# A minibinder for a Leyella lascolaii prolyl isomerase

The surface covered by this 94-residue minibinder was a patch of strands, loops and a little helix on a peptidyl-prolyl cis-trans isomerase from Leyella lascolaii, with hydrophobic side chains lying among charged ones.

Target sequence: MNRKEVYRRQNESFMARMADGEGVRELEGGVLYKVLAEGSGSVVAGPRSIVTVHYTGTLVSGTVFDDSRVRPCPEAFRVDTLIEGLRTALCHMRSGDRWQVFVPWQKGYGRKASGDIPGCSALVFDIELINVE

Starting binder: EEEDRLFKYLPINIEKFKNMTPEEVLLEIRKAMYRVADDKDFIRDLKKLYLKIEGDDVIIYIPRSFIKYKNLLKSIEYIFKEIGFNAKFKVIEQ

Backbone model:
Amino acid sequence: MNRKEVYRRQNESFMARMADGEGVRELEGGVLYKVLAEGSGSVVAGPRSIVTVHYTGTLVSGTVFDDSRVRPCPEAFRVDTLIEGLRTALCHMRSGDRWQVFVPWQKGYGRKASGDIPGCSALVFDIELINVE
Amino acid sequence: EEEDRLFKYLPINIEKFKNMTPEEVLLEIRKAMYRVADDKDFIRDLKKLYLKIEGDDVIIYIPRSFIKYKNLLKSIEYIFKEIGFNAKFKVIEQ
Repeated sequence: MNRKEVYRRQNESFMARMADGEGVRELEGGVLYKVLAEGSGSVVAGPRSIVTVHYTGTLVSGTVFDDSRVRPCPEAFRVDTLIEGLRTALCHMRSGDRWQVFVPWQKGYGRKASGDIPGCSALVFDIELINVE
Repeated sequence: EEEDRLFKYLPINIEKFKNMTPEEVLLEIRKAMYRVADDKDFIRDLKKLYLKIEGDDVIIYIPRSFIKYKNLLKSIEYIFKEIGFNAKFKVIEQ
């Protein structure tokens, strides 16, 4: 089995283990989440919503590939510009929520590498939804 | 040219910006752009914007696709001037 297939299986095994984790719930497409903190806002994000977030993104190895929290202020995105796994999670979150989100590689960047993210990577996000506009 | 016209009427409240850092101002500008833009390439490239502060200058790094939006760039220059910075633009190189 070549290194790419080993990596893909490792990432798929990671998702399977997380699915059995305490407090972990499943959304459509195999996206998983665990609530880290509950917000008091309403669930309202749609595809054209602008979300203001803080997030830390990591690979299954623990390697950080992006971290808004080391920058001077939060990030803003229009939901429809994000990878499918994040679109799914954000549309279920309330303002003030902080979730750990587990994105299967099919709902992330897929088989093709993207920057420092290898192909077939599951992605872990610690994401705080600050505001929805 | 048509997309440059879209930014001609960006609603900007200068008093709101006077208590913000340059990074917070850029964040608000990005939000405003998300609200008015429908062009897929423009929206994709919005994530790439960033800045660096060098004395009284704010160096705003823009994608090459943004060079044509003259009214947007002028509006950004005006906003930063009102909070005490000279905006200078550099194209993000790949």

The binder met this patch with its third helix, the following loop and its fourth helix. Each design was made from the current lead, the best binder so far, and compared with it. All structures and outcomes here are a structural model's predictions, plausible but never measured.

## Y34→V

Binder Y34, in the third helix, lay against target I50, F77 and R78, and its backbone hydrogen-bonded to R78. Introducing Y34→V was predicted to lower affinity sharply. No reliable pose emerged; valine was probably too short to cover the same surface.

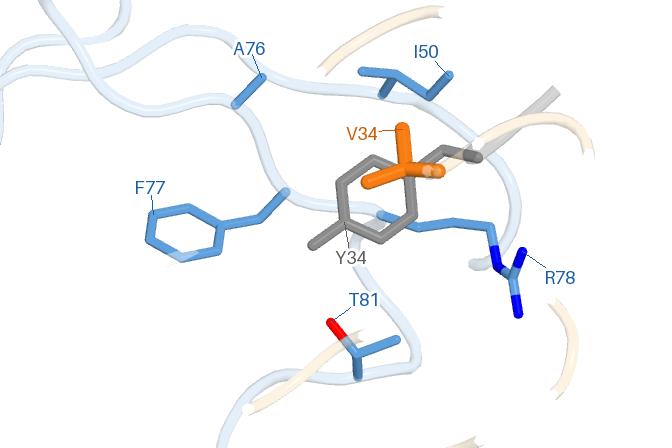
Y34→V beside target I50, F77 and R78, with the old side chain gray, the new one orange and target residues blue. Here and below, any dashes link polar atoms that lie close in one sampled model; the text follows the consensus of the predictions, so the two can differ.

## L27→F/Y34→F

Binder L27, earlier in that helix, touched target C73, E75 and A76, while Y34 covered I50, F77 and R78. The model suggested that this pair left affinity lower than before. The binder's placement became uncertain, and either the added bulk at 27 or the missing hydroxyl at 34 could have contributed.

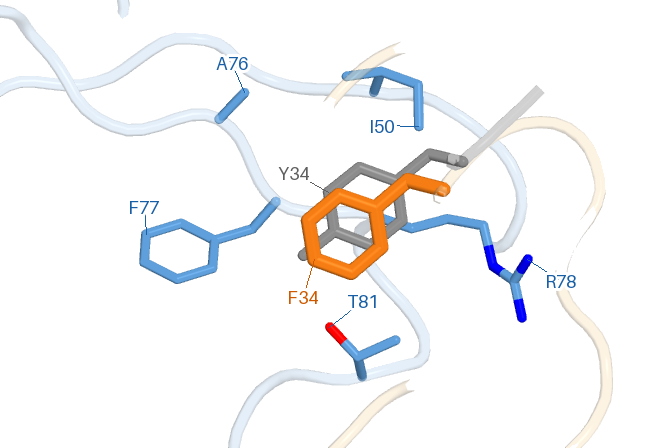
Y34→F near target I50, F77 and R78.

## E24→K/L27→Y

Binder E24 only grazed target C73, and L27 rested on C73, E75 and A76. This variant's predicted affinity sank far below the current lead's, with no dependable pose. Tyrosine may have crowded leucine's site, but the charge reversal at 24 was not tested separately.

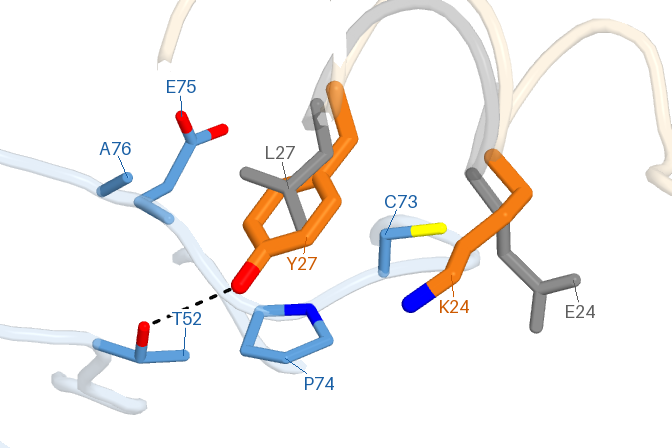
E24→K/L27→Y near target C73, E75 and A76.

## E23→R

Binder E23, also in the third helix, leaned on target P72. Introducing arginine lowered the computed affinity. The model could not settle the complex, and the original proline contact offered little explanation.

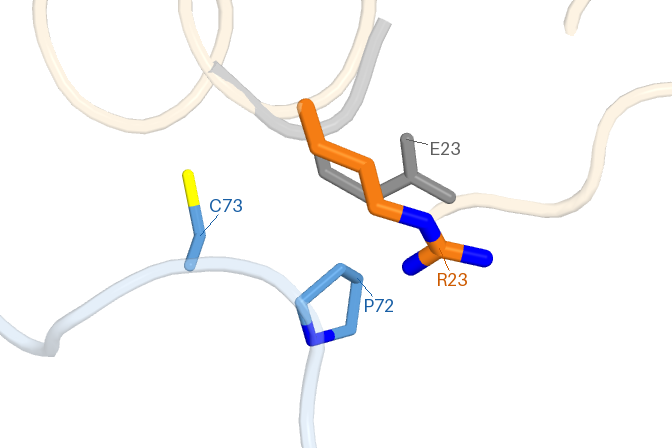
E23→R near target P72 and C73.

## Y34→F/K47→A

Binder Y34 covered target I50, F77 and R78. K47, in the fourth helix, lay on target F77 and T81 and hydrogen-bonded to both the side chain and backbone of T81. The model suggested that affinity ended up lower. F34 kept tyrosine's contacts, whereas A47 touched only F77. Losing the hold on T81 was a plausible cost, though neither mutation was isolated.

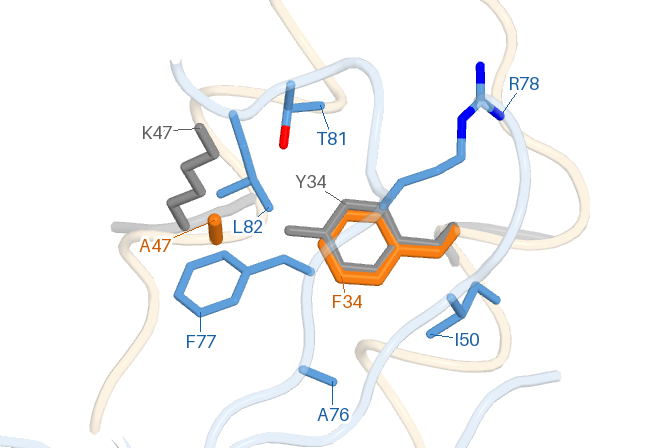
Y34→F/K47→A among target I50, F77, R78 and T81.

## E24→D

Binder E24 made only glancing contact with target C73. The E24→D variant's predicted affinity fell below the current lead's, and its pose was uncertain. So marginal a contact did not explain this, although aspartate is generally less comfortable in helices than glutamate.

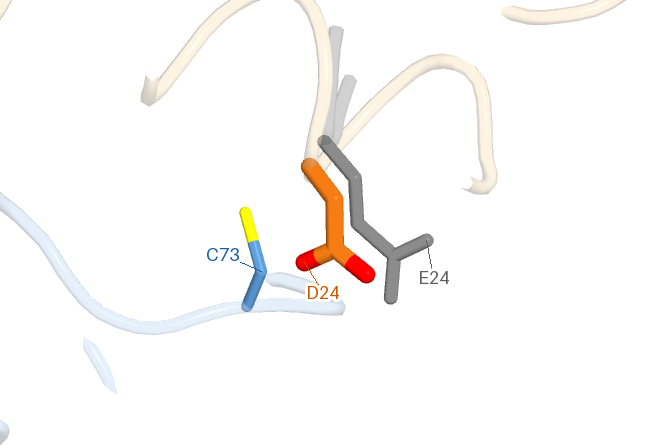
E24→D near target C73.

## I43→L

Binder I43, in the fourth helix, rested on target T81. Introducing leucine raised the predicted affinity, and this design became the current lead. L43 reached target R78 as well as T81, while binder K47 lost its hydrogen bond to the T81 side chain. Leucine branches farther from the backbone than isoleucine, which perhaps fitted this spot better.

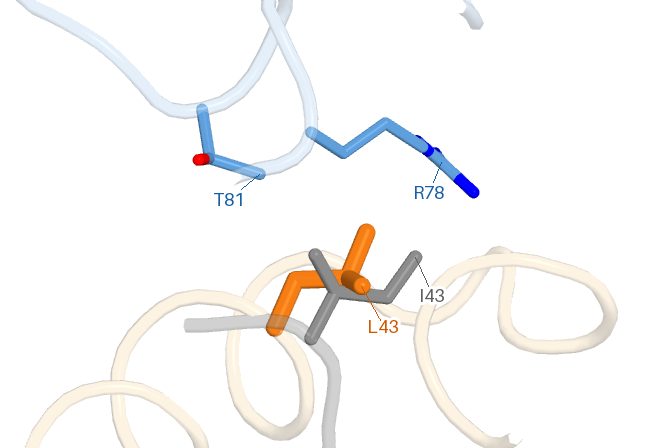
I43→L beside target R78 and T81.

## E23→M

Binder E23 lay against target P72. The model suggested that methionine left affinity lower than before. M23 still touched P72, so the contacts did not account for the drop. Since arginine had also fared worse, the negative charge may have mattered.

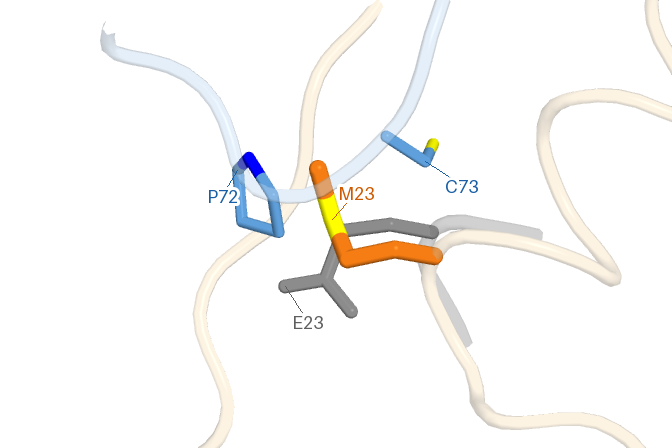
E23→M near target P72 and C73.

## K31→L/K47→Q

Binder K31, in the third helix, touched target A76, hydrogen-bonded to T52 and formed a salt bridge with E133. K47 held target F77 and T81. This variant's computed affinity dropped far below the current lead's. L31 kept only A76, and Q47 only F77. Elsewhere, binder Y34 gained contact with target A76 and binder K40 with target D80, while binder L27 left target E75. These gains apparently could not replace the lysines' polar bonds.

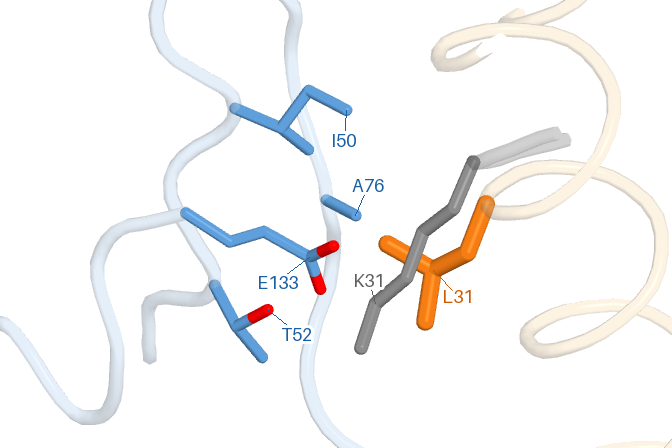
K31→L near target T52, A76 and E133.

## Y34→H

Binder Y34 spanned target I50, F77 and R78. Introducing histidine greatly lowered the predicted affinity and left no trustworthy pose. Although aromatic, histidine is smaller and more polar, and probably covered this hydrophobic patch poorly.

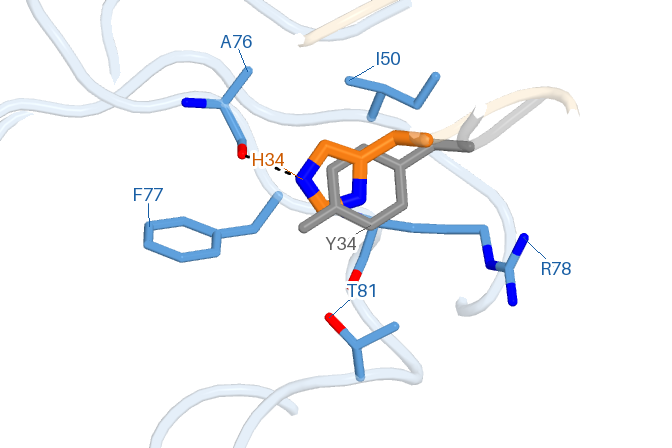
Y34→H near target I50, F77 and R78.

## E23→W/Y34→E

Binder E23 touched target P72, and Y34 sat on I50, F77 and R78. The model suggested that this pair left affinity much lower, and it found no convincing placement. Glutamate would bring charge onto a hydrophobic surface, but bulky tryptophan may also have contributed.

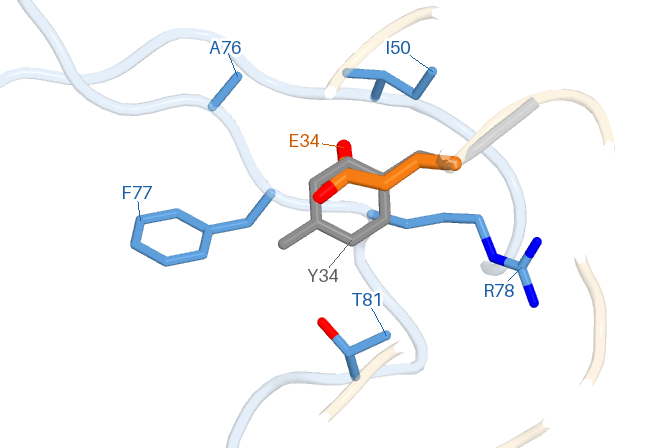
Y34→E laid onto the earlier design's pose, near target I50, F77 and R78.

## Y34→R

The ring of binder Y34 lay over target I50, F77 and R78. The arginine variant's predicted affinity sank far below the current lead's, without a reliable pose. Length evidently could not substitute for the ring, and target R78 may have repelled the new positive charge.

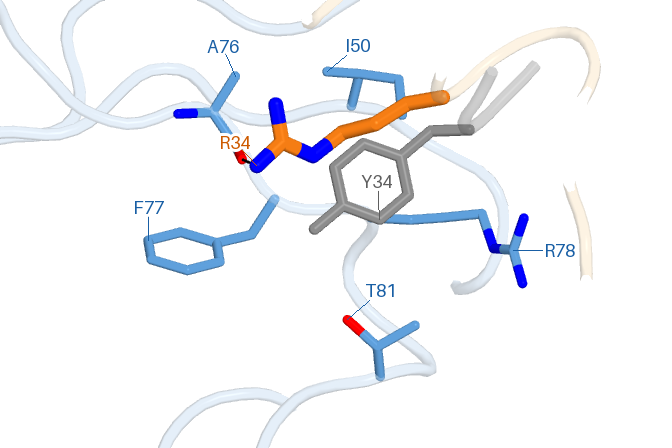
Y34→R near target I50, F77 and R78.

## E24→Q/R30→D

Binder E24 brushed target C73, and R30, in the third helix, formed a salt bridge with target E75. Introducing both mutations lowered the computed affinity steeply and left the pose unresolved. Aspartate would face E75 with a like charge, a likely penalty, though the share due to Q24 was unknown.

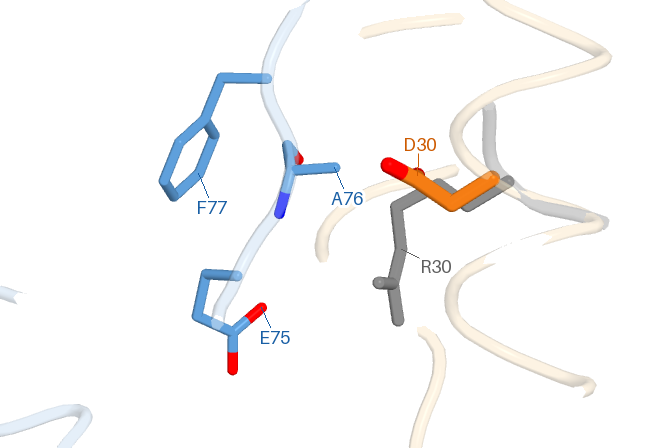
R30→D laid onto the earlier design's pose, near target E75 and A76.

## R30→K

Binder R30 paired with target E75. The model suggested that lysine left affinity higher than before, so the current lead now carried L43 and K30. The salt bridge survived, and binder Y34 gained packing on target A76 and a hydrogen bond to its backbone. The slimmer lysine may have let the helix settle while preserving the charge pair.

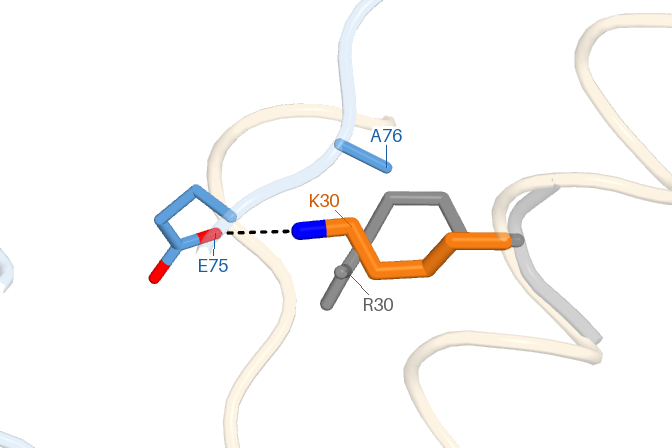
R30→K beside target E75 and A76.

## Y34→D

Binder Y34 now touched target I50, A76, F77 and R78, hydrogen-bonding to A76 and R78. The aspartate variant's predicted affinity fell far below the current lead's. No firm pose remained, probably because a short, charged side chain could neither cover the patch nor reach A76.

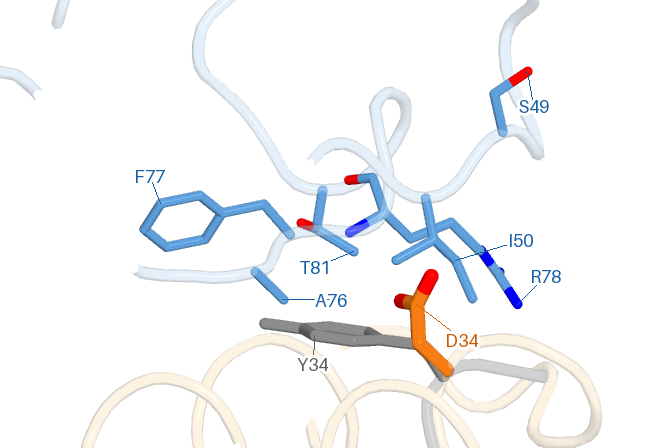
Y34→D laid onto the earlier design's pose, near target I50, A76, F77 and R78.

## Y34→F/K47→F

Binder Y34 covered target I50, A76, F77 and R78, while K47 touched F77 and bonded to the T81 backbone. Introducing both phenylalanines lowered the predicted affinity. F34 lost A76 but kept its other partners, and F47 retained only F77. Removing the hydroxyl and the amine cost hydrogen bonds, and either loss might have mattered.

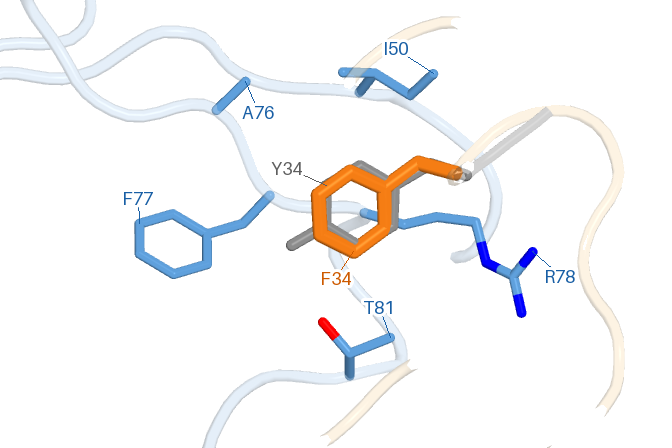
Y34→F near target I50, A76, F77 and R78.

## K31→P/K47→M

Binder K31 touched target A76 and paired with E133, and K47 held F77 and T81. The model suggested that affinity ended far lower, with no credible pose. Proline probably disrupted the third helix, and neither replacement could supply lysine's charge.

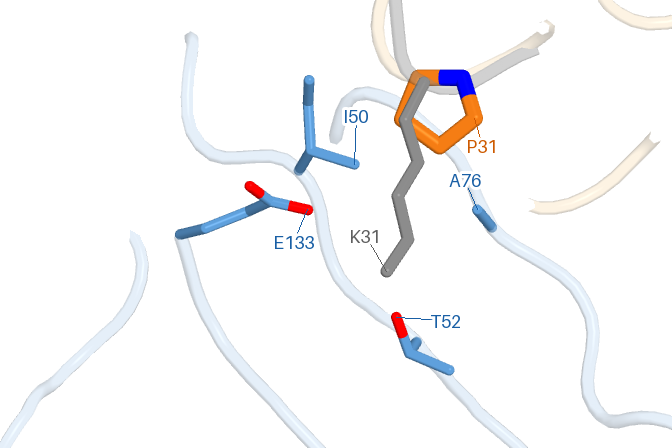
K31→P near target A76 and E133.

## E24→F/L27→K

Binder E24 skimmed target C73, and L27 rested on E75 and A76. This variant's computed affinity sank well below the current lead's, and its placement was uncertain. Lysine may have suited the small, nonpolar A76 poorly, but its effect could not be separated from that of F24.

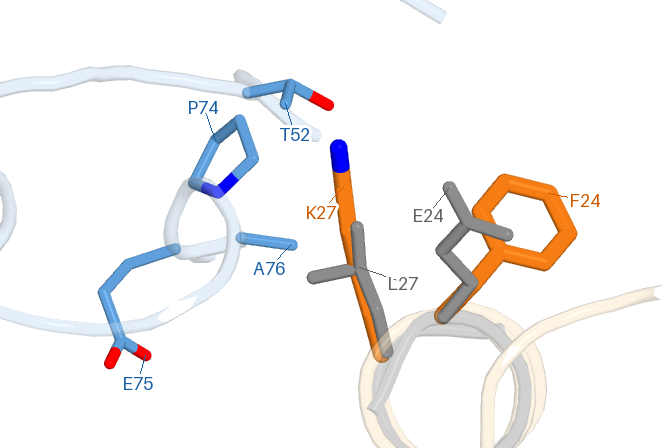
E24→F/L27→K laid onto the earlier design's pose, near target E75 and A76.

## L26→Y/Y50→R

Neither binder L26, in the third helix, nor binder Y50, in the first strand, touched the target consistently. Introducing both mutations raised the predicted affinity, making this design the current lead. Y26 reached target C73, while R50 formed a salt bridge with target D66 and lay against R71 despite their like charges. Binder E23 also gained target C73, binder L51 met target P72, and binder L27 left target E75. The wider interface probably helped, though neither mutation could be credited alone.

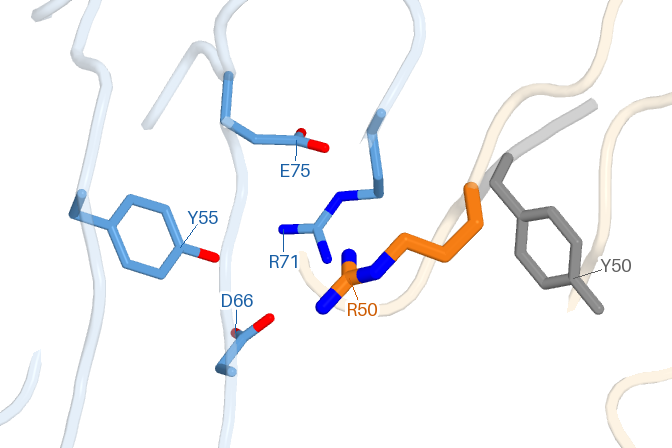
Y50→R near target D66 and R71.

## The final design

The best design carried L26→Y/R30→K/I43→L/Y50→R. It had a confidently modelled interface and was predicted to bind far better than the starting binder.

Final binder: EEEDRLFKYLPINIEKFKNMTPEEVYLEIKKAMYRVADDKDFLRDLKKLRLKIEGDDVIIYIPRSFIKYKNLLKSIEYIFKEIGFNAKFKVIEQ

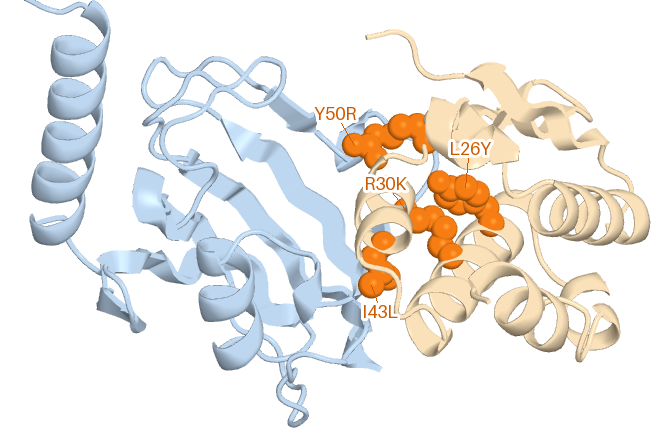
The final complex, with the target pale blue, the binder pale orange and side chains that differ from the start as orange spheres.

## What this target wants from a binder

The predictions favored tyrosine at binder position 34, covering target I50, A76, F77 and R78. Smaller or charged replacements fared badly, while phenylalanine, tested only alongside other mutations, could preserve most contacts but never appeared in an improved design.

Around this center, the model favored positive binder residues facing target acids: lysine at 30 for E75, and K31 and R35 for E133. Binder D38 paired with target R48, although neither it nor R35 was varied. Near target T81, leucine was preferred to isoleucine at binder position 43, and every design replacing binder K47 fared worse, always with a second mutation present. Binder Y26 and R50 together extended the interface around target C73, D66 and R71.

The predictions also favored keeping binder E23, E24 and L27, for less certain reasons. They argued against an acid facing target E75, proline in the binder's third helix, and trading away the lysines' polar bonds.